Scientist: The target is the archaeal molybdopterin synthase sulfur carrier subunit.

Target sequence: MTKNNHISVTVKLFATLKKFGEAKSVVTLPEGSTVKSILEKCDIPKDEKTLIIMVNGRGRESDFVLENGDVVALFPPIGGG

Starting minibinder sequence: SPMMEAVETMLIIVAQIIKEPKKYSLRFQRRVLRTFRRIARLFKRLAKDQDIIENIDLFRRLLNELDKYIKANEHQ

A model of the two together, with the target as the first chain:
Amino acid sequence: MTKNNHISVTVKLFATLKKFGEAKSVVTLPEGSTVKSILEKCDIPKDEKTLIIMVNGRGRESDFVLENGDVVALFPPIGGG
Amino acid sequence: SPMMEAVETMLIIVAQIIKEPKKYSLRFQRRVLRTFRRIARLFKRLAKDQDIIENIDLFRRLLNELDKYIKANEHQ
Repeated sequence: MTKNNHISVTVKLFATLKKFGEAKSVVTLPEGSTVKSILEKCDIPKDEKTLIIMVNGRGRESDFVLENGDVVALFPPIGGG
Repeated sequence: SPMMEAVETMLIIVAQIIKEPKKYSLRFQRRVLRTFRRIARLFKRLAKDQDIIENIDLFRRLLNELDKYIKANEHQ
């Protein structure tokens, strides 16, 4: 039996993004998943091209491949209230 | 909590600077770094709530990223 590899990541939503979910949650994803996978799972609009993405305190793009235990922080674009 | 709100506000500010650093002068970036580090140290000493502590730790990591950018751009 091939092991089904999943990762668990912490997702933190800031400011107006909290309307899409909890401020802090743990999300289980298949190994190889990206930040885009989180946006889809949380129903955050996929065309958020100005969304600010941080993984473990480093700025990333939506195609960044996640690892188990990563902390993903999502912030609204500049000027958003 | 007021401390959580303050930490979140500072996180957003630093995240915005890191995303578009050329929109801000290096002098402004240094001021933010210096001031926010002092606040982070104070908040870390006072914080009791684990969610606040986690956000302070994230904030300190973002401040380190800002520091790296400033240092990379001081001597062009």

All structures and effects on binding here are computed predictions, not measurements.

What does Q16N do in the binder's first helix?

Colleague: It is predicted to boost binding greatly. Q16 rests against the target's I52 and I78. N16 keeps both, adds P77 and hydrogen bonds to the backbone of P76 and I78, although binder I12 loses contact with target F75. Asparagine is one carbon shorter, which probably places its amide where this target loop can pair with it. This variant becomes the running best.

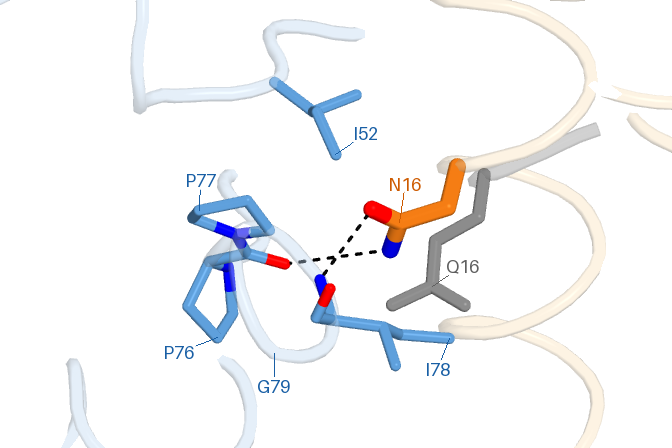
Q16N beside target I52, P76, P77 and I78, with the old side chain gray, the new one orange and target residues blue. Dashes in these pictures mark polar contacts in a single prediction; some don't hold up in repeat predictions, and the text doesn't count them.

Scientist: And L11F, in the same helix?

Colleague: That gives a much poorer predicted binder. The ring touches target F14 and F75, as leucine does, but other contacts shift. Binder I18 loses target M54, binder L62 loses G57, and binder L58 trades F14 for N56. A salt bridge gained between binder D51 and target K24 does not compensate. The extra bulk may disturb how both helices sit, and L11 stays.

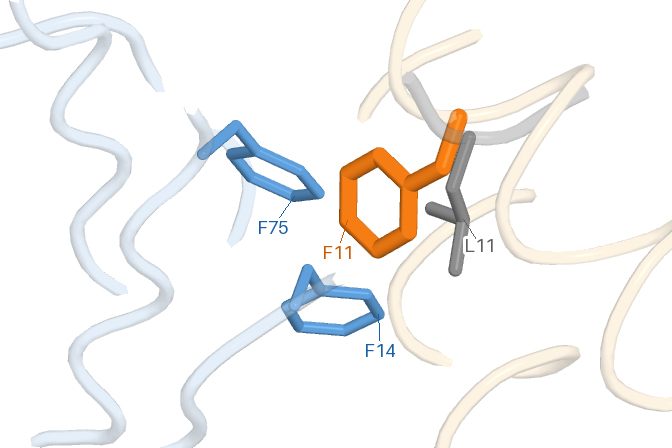
L11F with target F14 and F75.

Scientist: How about A15G/L62M/E65Q, spanning the first and third helices?

Colleague: Together they are predicted to diminish binding, so none is kept. Binder A15 lies against target F75, whereas glycine only grazes I52 and generally favors a helix less. Binder M62 adds target F75 to leucine's contacts with M54 and G57, and binder I12 regains F75. Binder Q65 stays against target R58 but exchanges the salt bridge for a hydrogen bond to the G59 backbone. The lost methyl group or the lost charge could be responsible, but this variant cannot separate the edits.

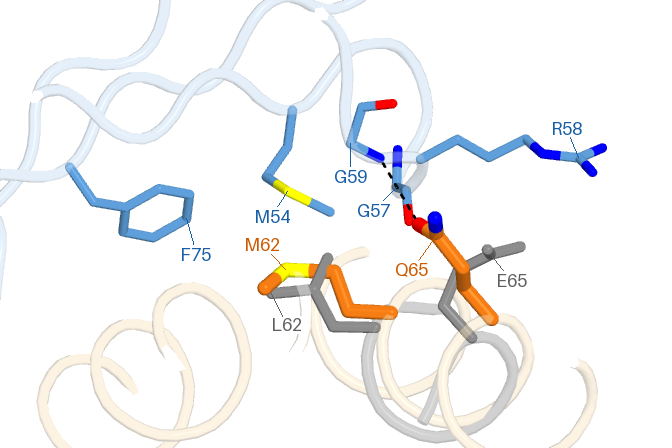
L62M/E65Q among target M54, G57, R58, G59 and F75.

Scientist: What happens with E65K alone?

Colleague: It is predicted to diminish binding sharply. The binder's glutamate forms a salt bridge with target R58, and lysine would put a positive charge beside that arginine. Repulsion is plausible, but the variant has no reliable placement on the target, so its contacts are unknown. E65 remains.

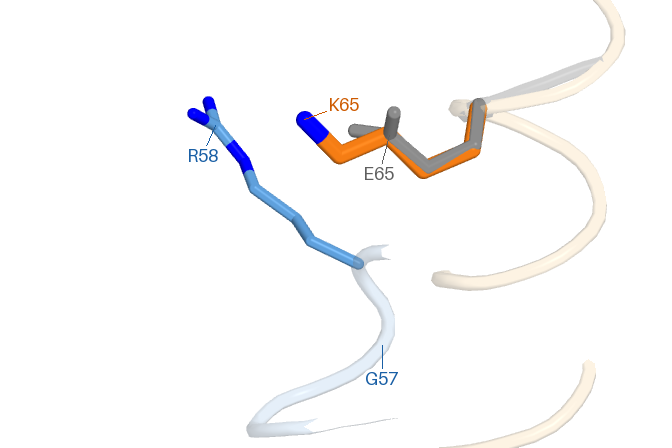
E65K near target G57 and R58, with the variant laid onto the earlier design's pose.

Scientist: What about N55V/L58I/E65S, all in the third helix?

Colleague: This is a far poorer predicted binder, and it is set aside. In the running best, binder N55 hydrogen bonds to target K12, binder N55 and L58 both touch target F14, and binder E65 pairs with target R58. Valine cannot make that hydrogen bond, isoleucine branches differently and serine has no charge. Any of these might matter, but the modelled complex is too uncertain to tell.

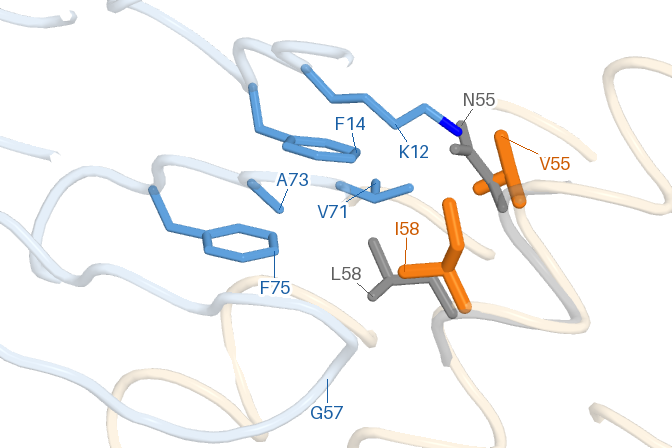
N55V/L58I near target K12, F14 and F75, with the variant superimposed on the earlier design's pose.

Scientist: How does K19H fare, at the end of the first helix?

Colleague: It makes a better predicted binder and joins Q16N in the running best. Binder K19 touches target I52 and forms a salt bridge with E61. Histidine keeps only I52, and binder L62 loses target M54. Those losses do not explain the gain, though a compact, mostly neutral ring may suit the nonpolar I52 better than a long, charged chain.

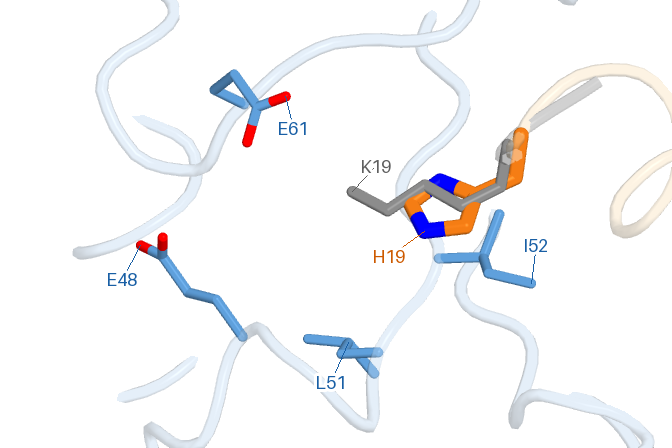
K19H with target E48, L51, I52 and E61.

Scientist: And K23R/E54Q/N55V?

Colleague: That combination is predicted to diminish binding severely and is dropped. No dependable complex emerges, so only the old contacts offer clues. Binder K23, in a loop, merely brushes target G79 and G80. Binder E54 forms salt bridges with target K12 and K24, and binder N55 hydrogen bonds to that same K12. Depriving those lysines of their partners is a likely cost, although no edit is isolated.

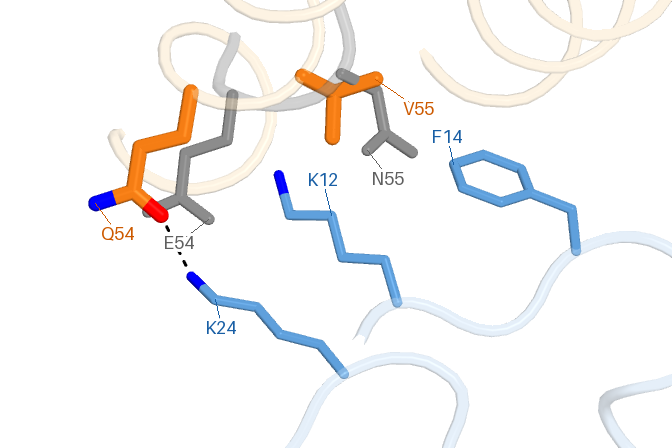
E54Q/N55V with target K12, F14 and K24.

Scientist: What does I18L do in the first helix?

Colleague: Predicted binding is essentially unchanged. Either side chain lies against M54 on a target strand, suggesting that this spot accepts different branching at the same size. The running best keeps I18.

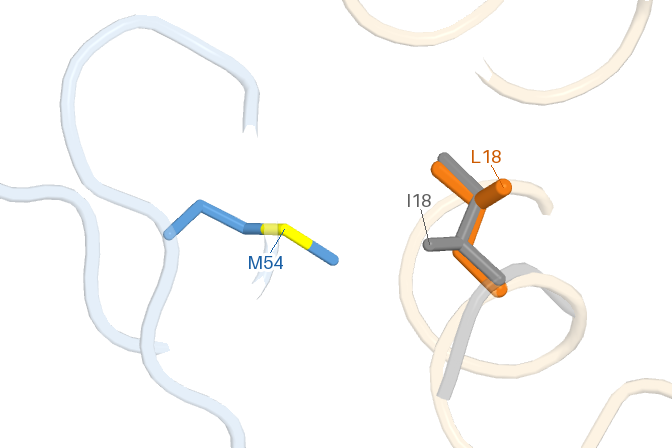
I18L beside target M54.

Scientist: What about E65Q by itself?

Colleague: The result is a poorer predicted binder. Glutamine still rests against target R58, but the salt bridge is gone. Since the two side chains have nearly the same shape, the negative charge appears useful. That fits the larger setback with lysine and may partly explain A15G/L62M/E65Q. E65 is retained.

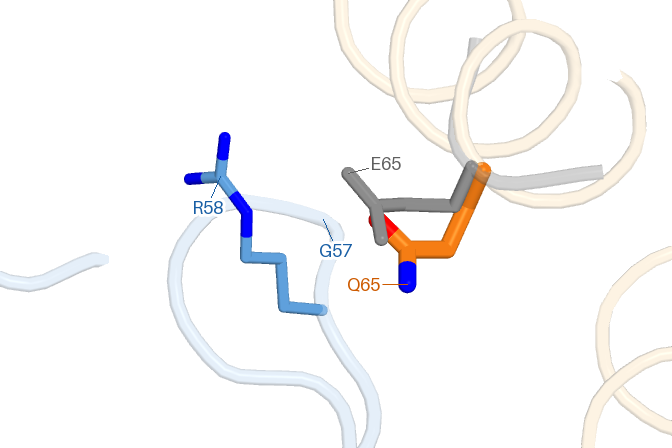
E65Q beside target G57 and R58.

Scientist: And E8H, earlier in the first helix?

Colleague: It is predicted to diminish binding greatly, so E8 stays. The binder's glutamate touches target F14 and forms a salt bridge with K18 on a target helix. Histidine preserves only the F14 contact, which points to the missing charge pair as the cost.

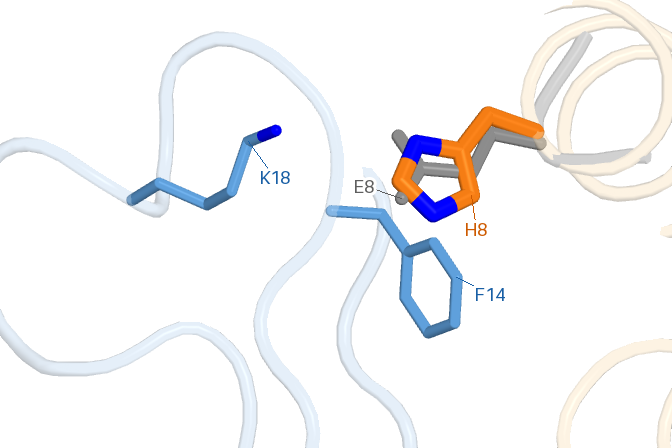
E8H with target F14 and K18.

Scientist: How does E8D/I13K/I18M compare?

Colleague: It is a much poorer predicted binder and is not carried forward. Binder D8 keeps both target F14 and the salt bridge to K18. Binder I13 only skims target I78, and lysine there has no stable contact. Binder M18 hardly reaches target M54, which isoleucine sits against, while binder L62 regains it. Looser packing at position 18 may contribute, but these modest changes do not clearly account for so large a drop.

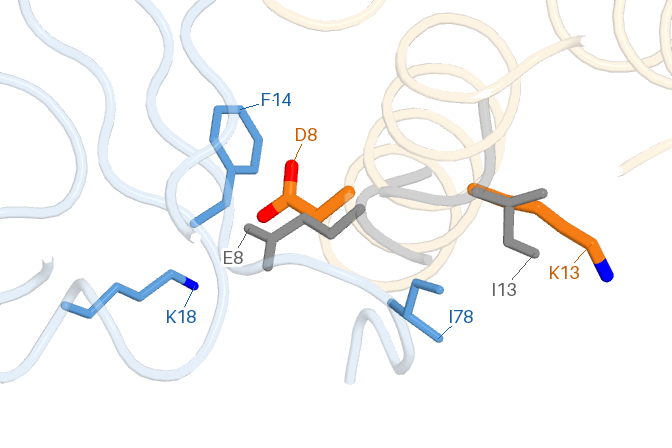
E8D/I13K with target F14, K18 and I78.

Scientist: What comes of I18W?

Colleague: Tryptophan is predicted to diminish binding substantially. It keeps target M54 and adds G59, and binder L62 also picks up target M54, so lost contacts are not the explanation. Given that leucine is tolerated, the large ring may simply fit this spot badly. I18 stays.

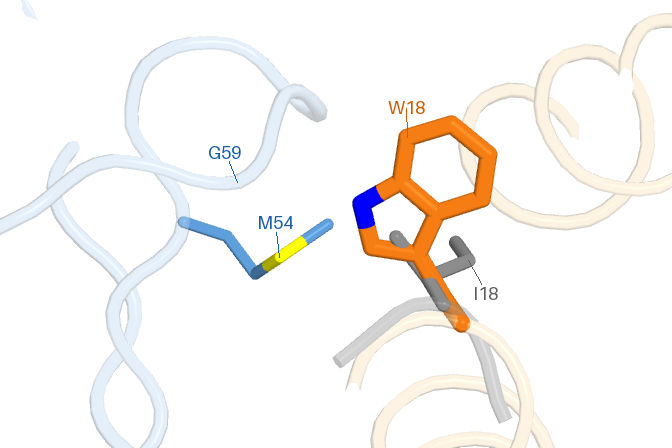
I18W with target M54 and G59.

Scientist: And L11A?

Colleague: That makes a far poorer predicted binder. Leucine spans target F14 and F75, whereas alanine reaches only F75. Binder N55 also loses target F14, although binder I12 gains it. With phenylalanine also faring badly, leucine seems well sized for this aromatic patch, and it is kept.

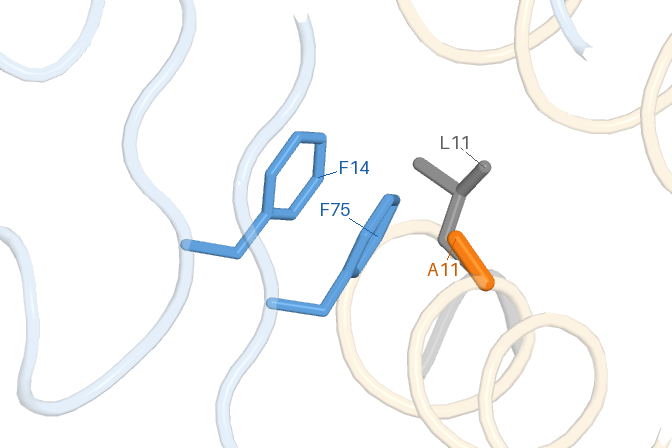
L11A with target F14 and F75.

Scientist: What about I12V/F59L/L62M?

Colleague: These edits are predicted to boost binding, and all three enter the running best. In the binder's first helix, V12 touches target I78 just as I12 now does. In the third, neither F59 nor L59 has a lasting target contact. Binder L62 touches only target G57, while M62 also reaches M54 and F75. Flexible methionine may fill that nonpolar surface better, but it cannot take sole credit: it is never changed alone, and it also appears in the poorer A15G/L62M/E65Q.

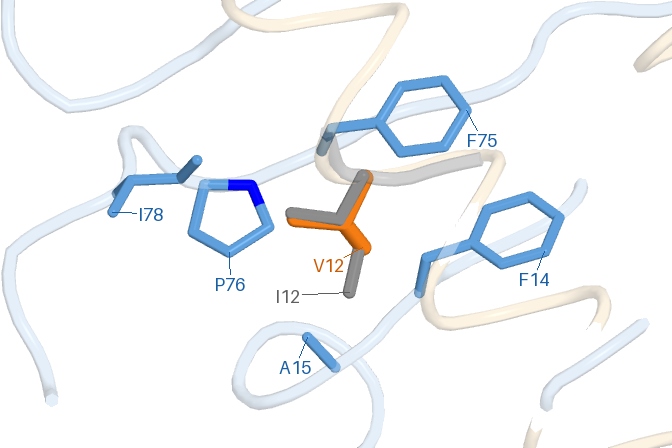
I12V among target F14, A15, F75, P76 and I78.

Scientist: What does L42K do in the second helix?

Colleague: It leaves predicted binding about where it is. Neither leucine nor lysine makes a steady contact with the target, which probably explains the indifference to charge. The running best retains L42.

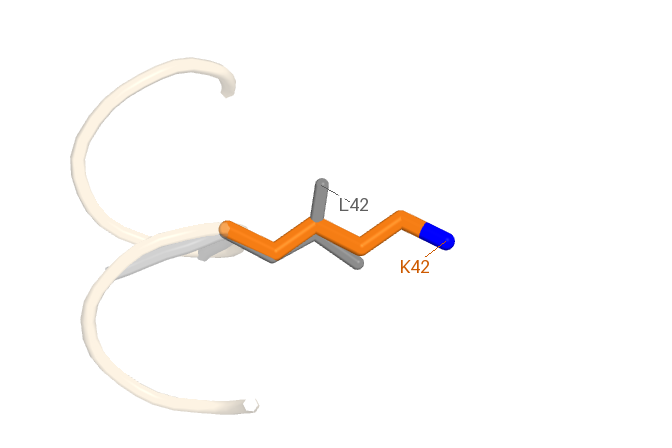
L42K, with no target residue close enough to be drawn.

Scientist: And L11W/V12M/L58F?

Colleague: The variant is a much poorer predicted binder and is set aside. In the running best, binder L11 contacts target F14 and F75, binder V12 contacts I78, and binder L58 contacts F14. Enlarging all three could crowd the interface, in keeping with L11F, but there is no trustworthy bound arrangement to confirm it.

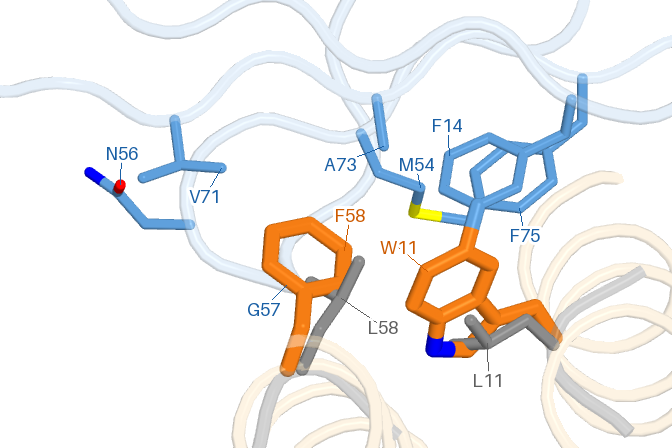
L11W/L58F with target F14, M54, N56, G57 and F75.

Scientist: Which design is best overall?

Colleague: The one carrying I12V/Q16N/K19H/F59L/L62M. It is a far better predicted binder than the start, and its interface is modelled with confidence.

Final sequence: SPMMEAVETMLVIVANIIHEPKKYSLRFQRRVLRTFRRIARLFKRLAKDQDIIENIDLLRRMLNELDKYIKANEHQ

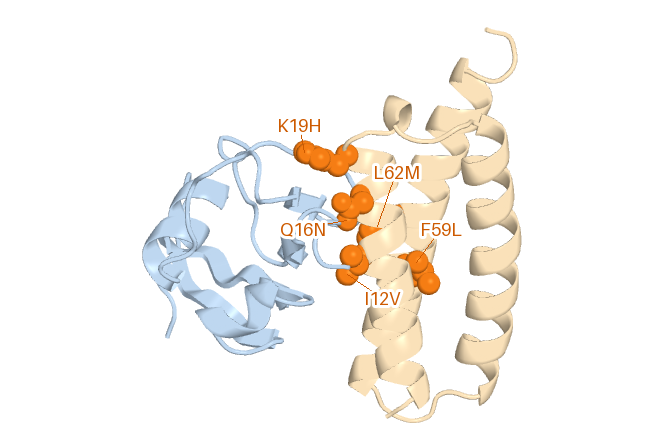
The whole final complex, with the target pale blue, the binder pale orange and side chains that differ from the start as orange spheres.

Scientist: So what does this target want from a binder?

Colleague: The predictions favor small to medium nonpolar side chains from the first and third helices over the target's strand residues F14, F75 and M54. On the binder, that means leucine at 11 and isoleucine or leucine at 18. A15, L58 and M62 complete the patch, with V12 against target I78, though their support comes only from combined edits.

Around that core, they favor asparagine at binder position 16 to hydrogen bond with the backbone of target P76 and I78, and histidine at 19 against target I52. They also favor acidic or polar partners for the target's positive residues: binder E8 for K18, binder E54 and N55 for K12, and binder D51 and E54 for K24. Glutamate is preferred at 65 beside target R58, although the final model shows that contact without a salt bridge and places the binder's like-charged K68 nearby.

The predictions argue against aromatic bulk at binder positions 11 and 18, shrinking 11 to alanine, and losing the negative charge at 8 or 65. Combinations that strip target K12 of its partners also look best avoided.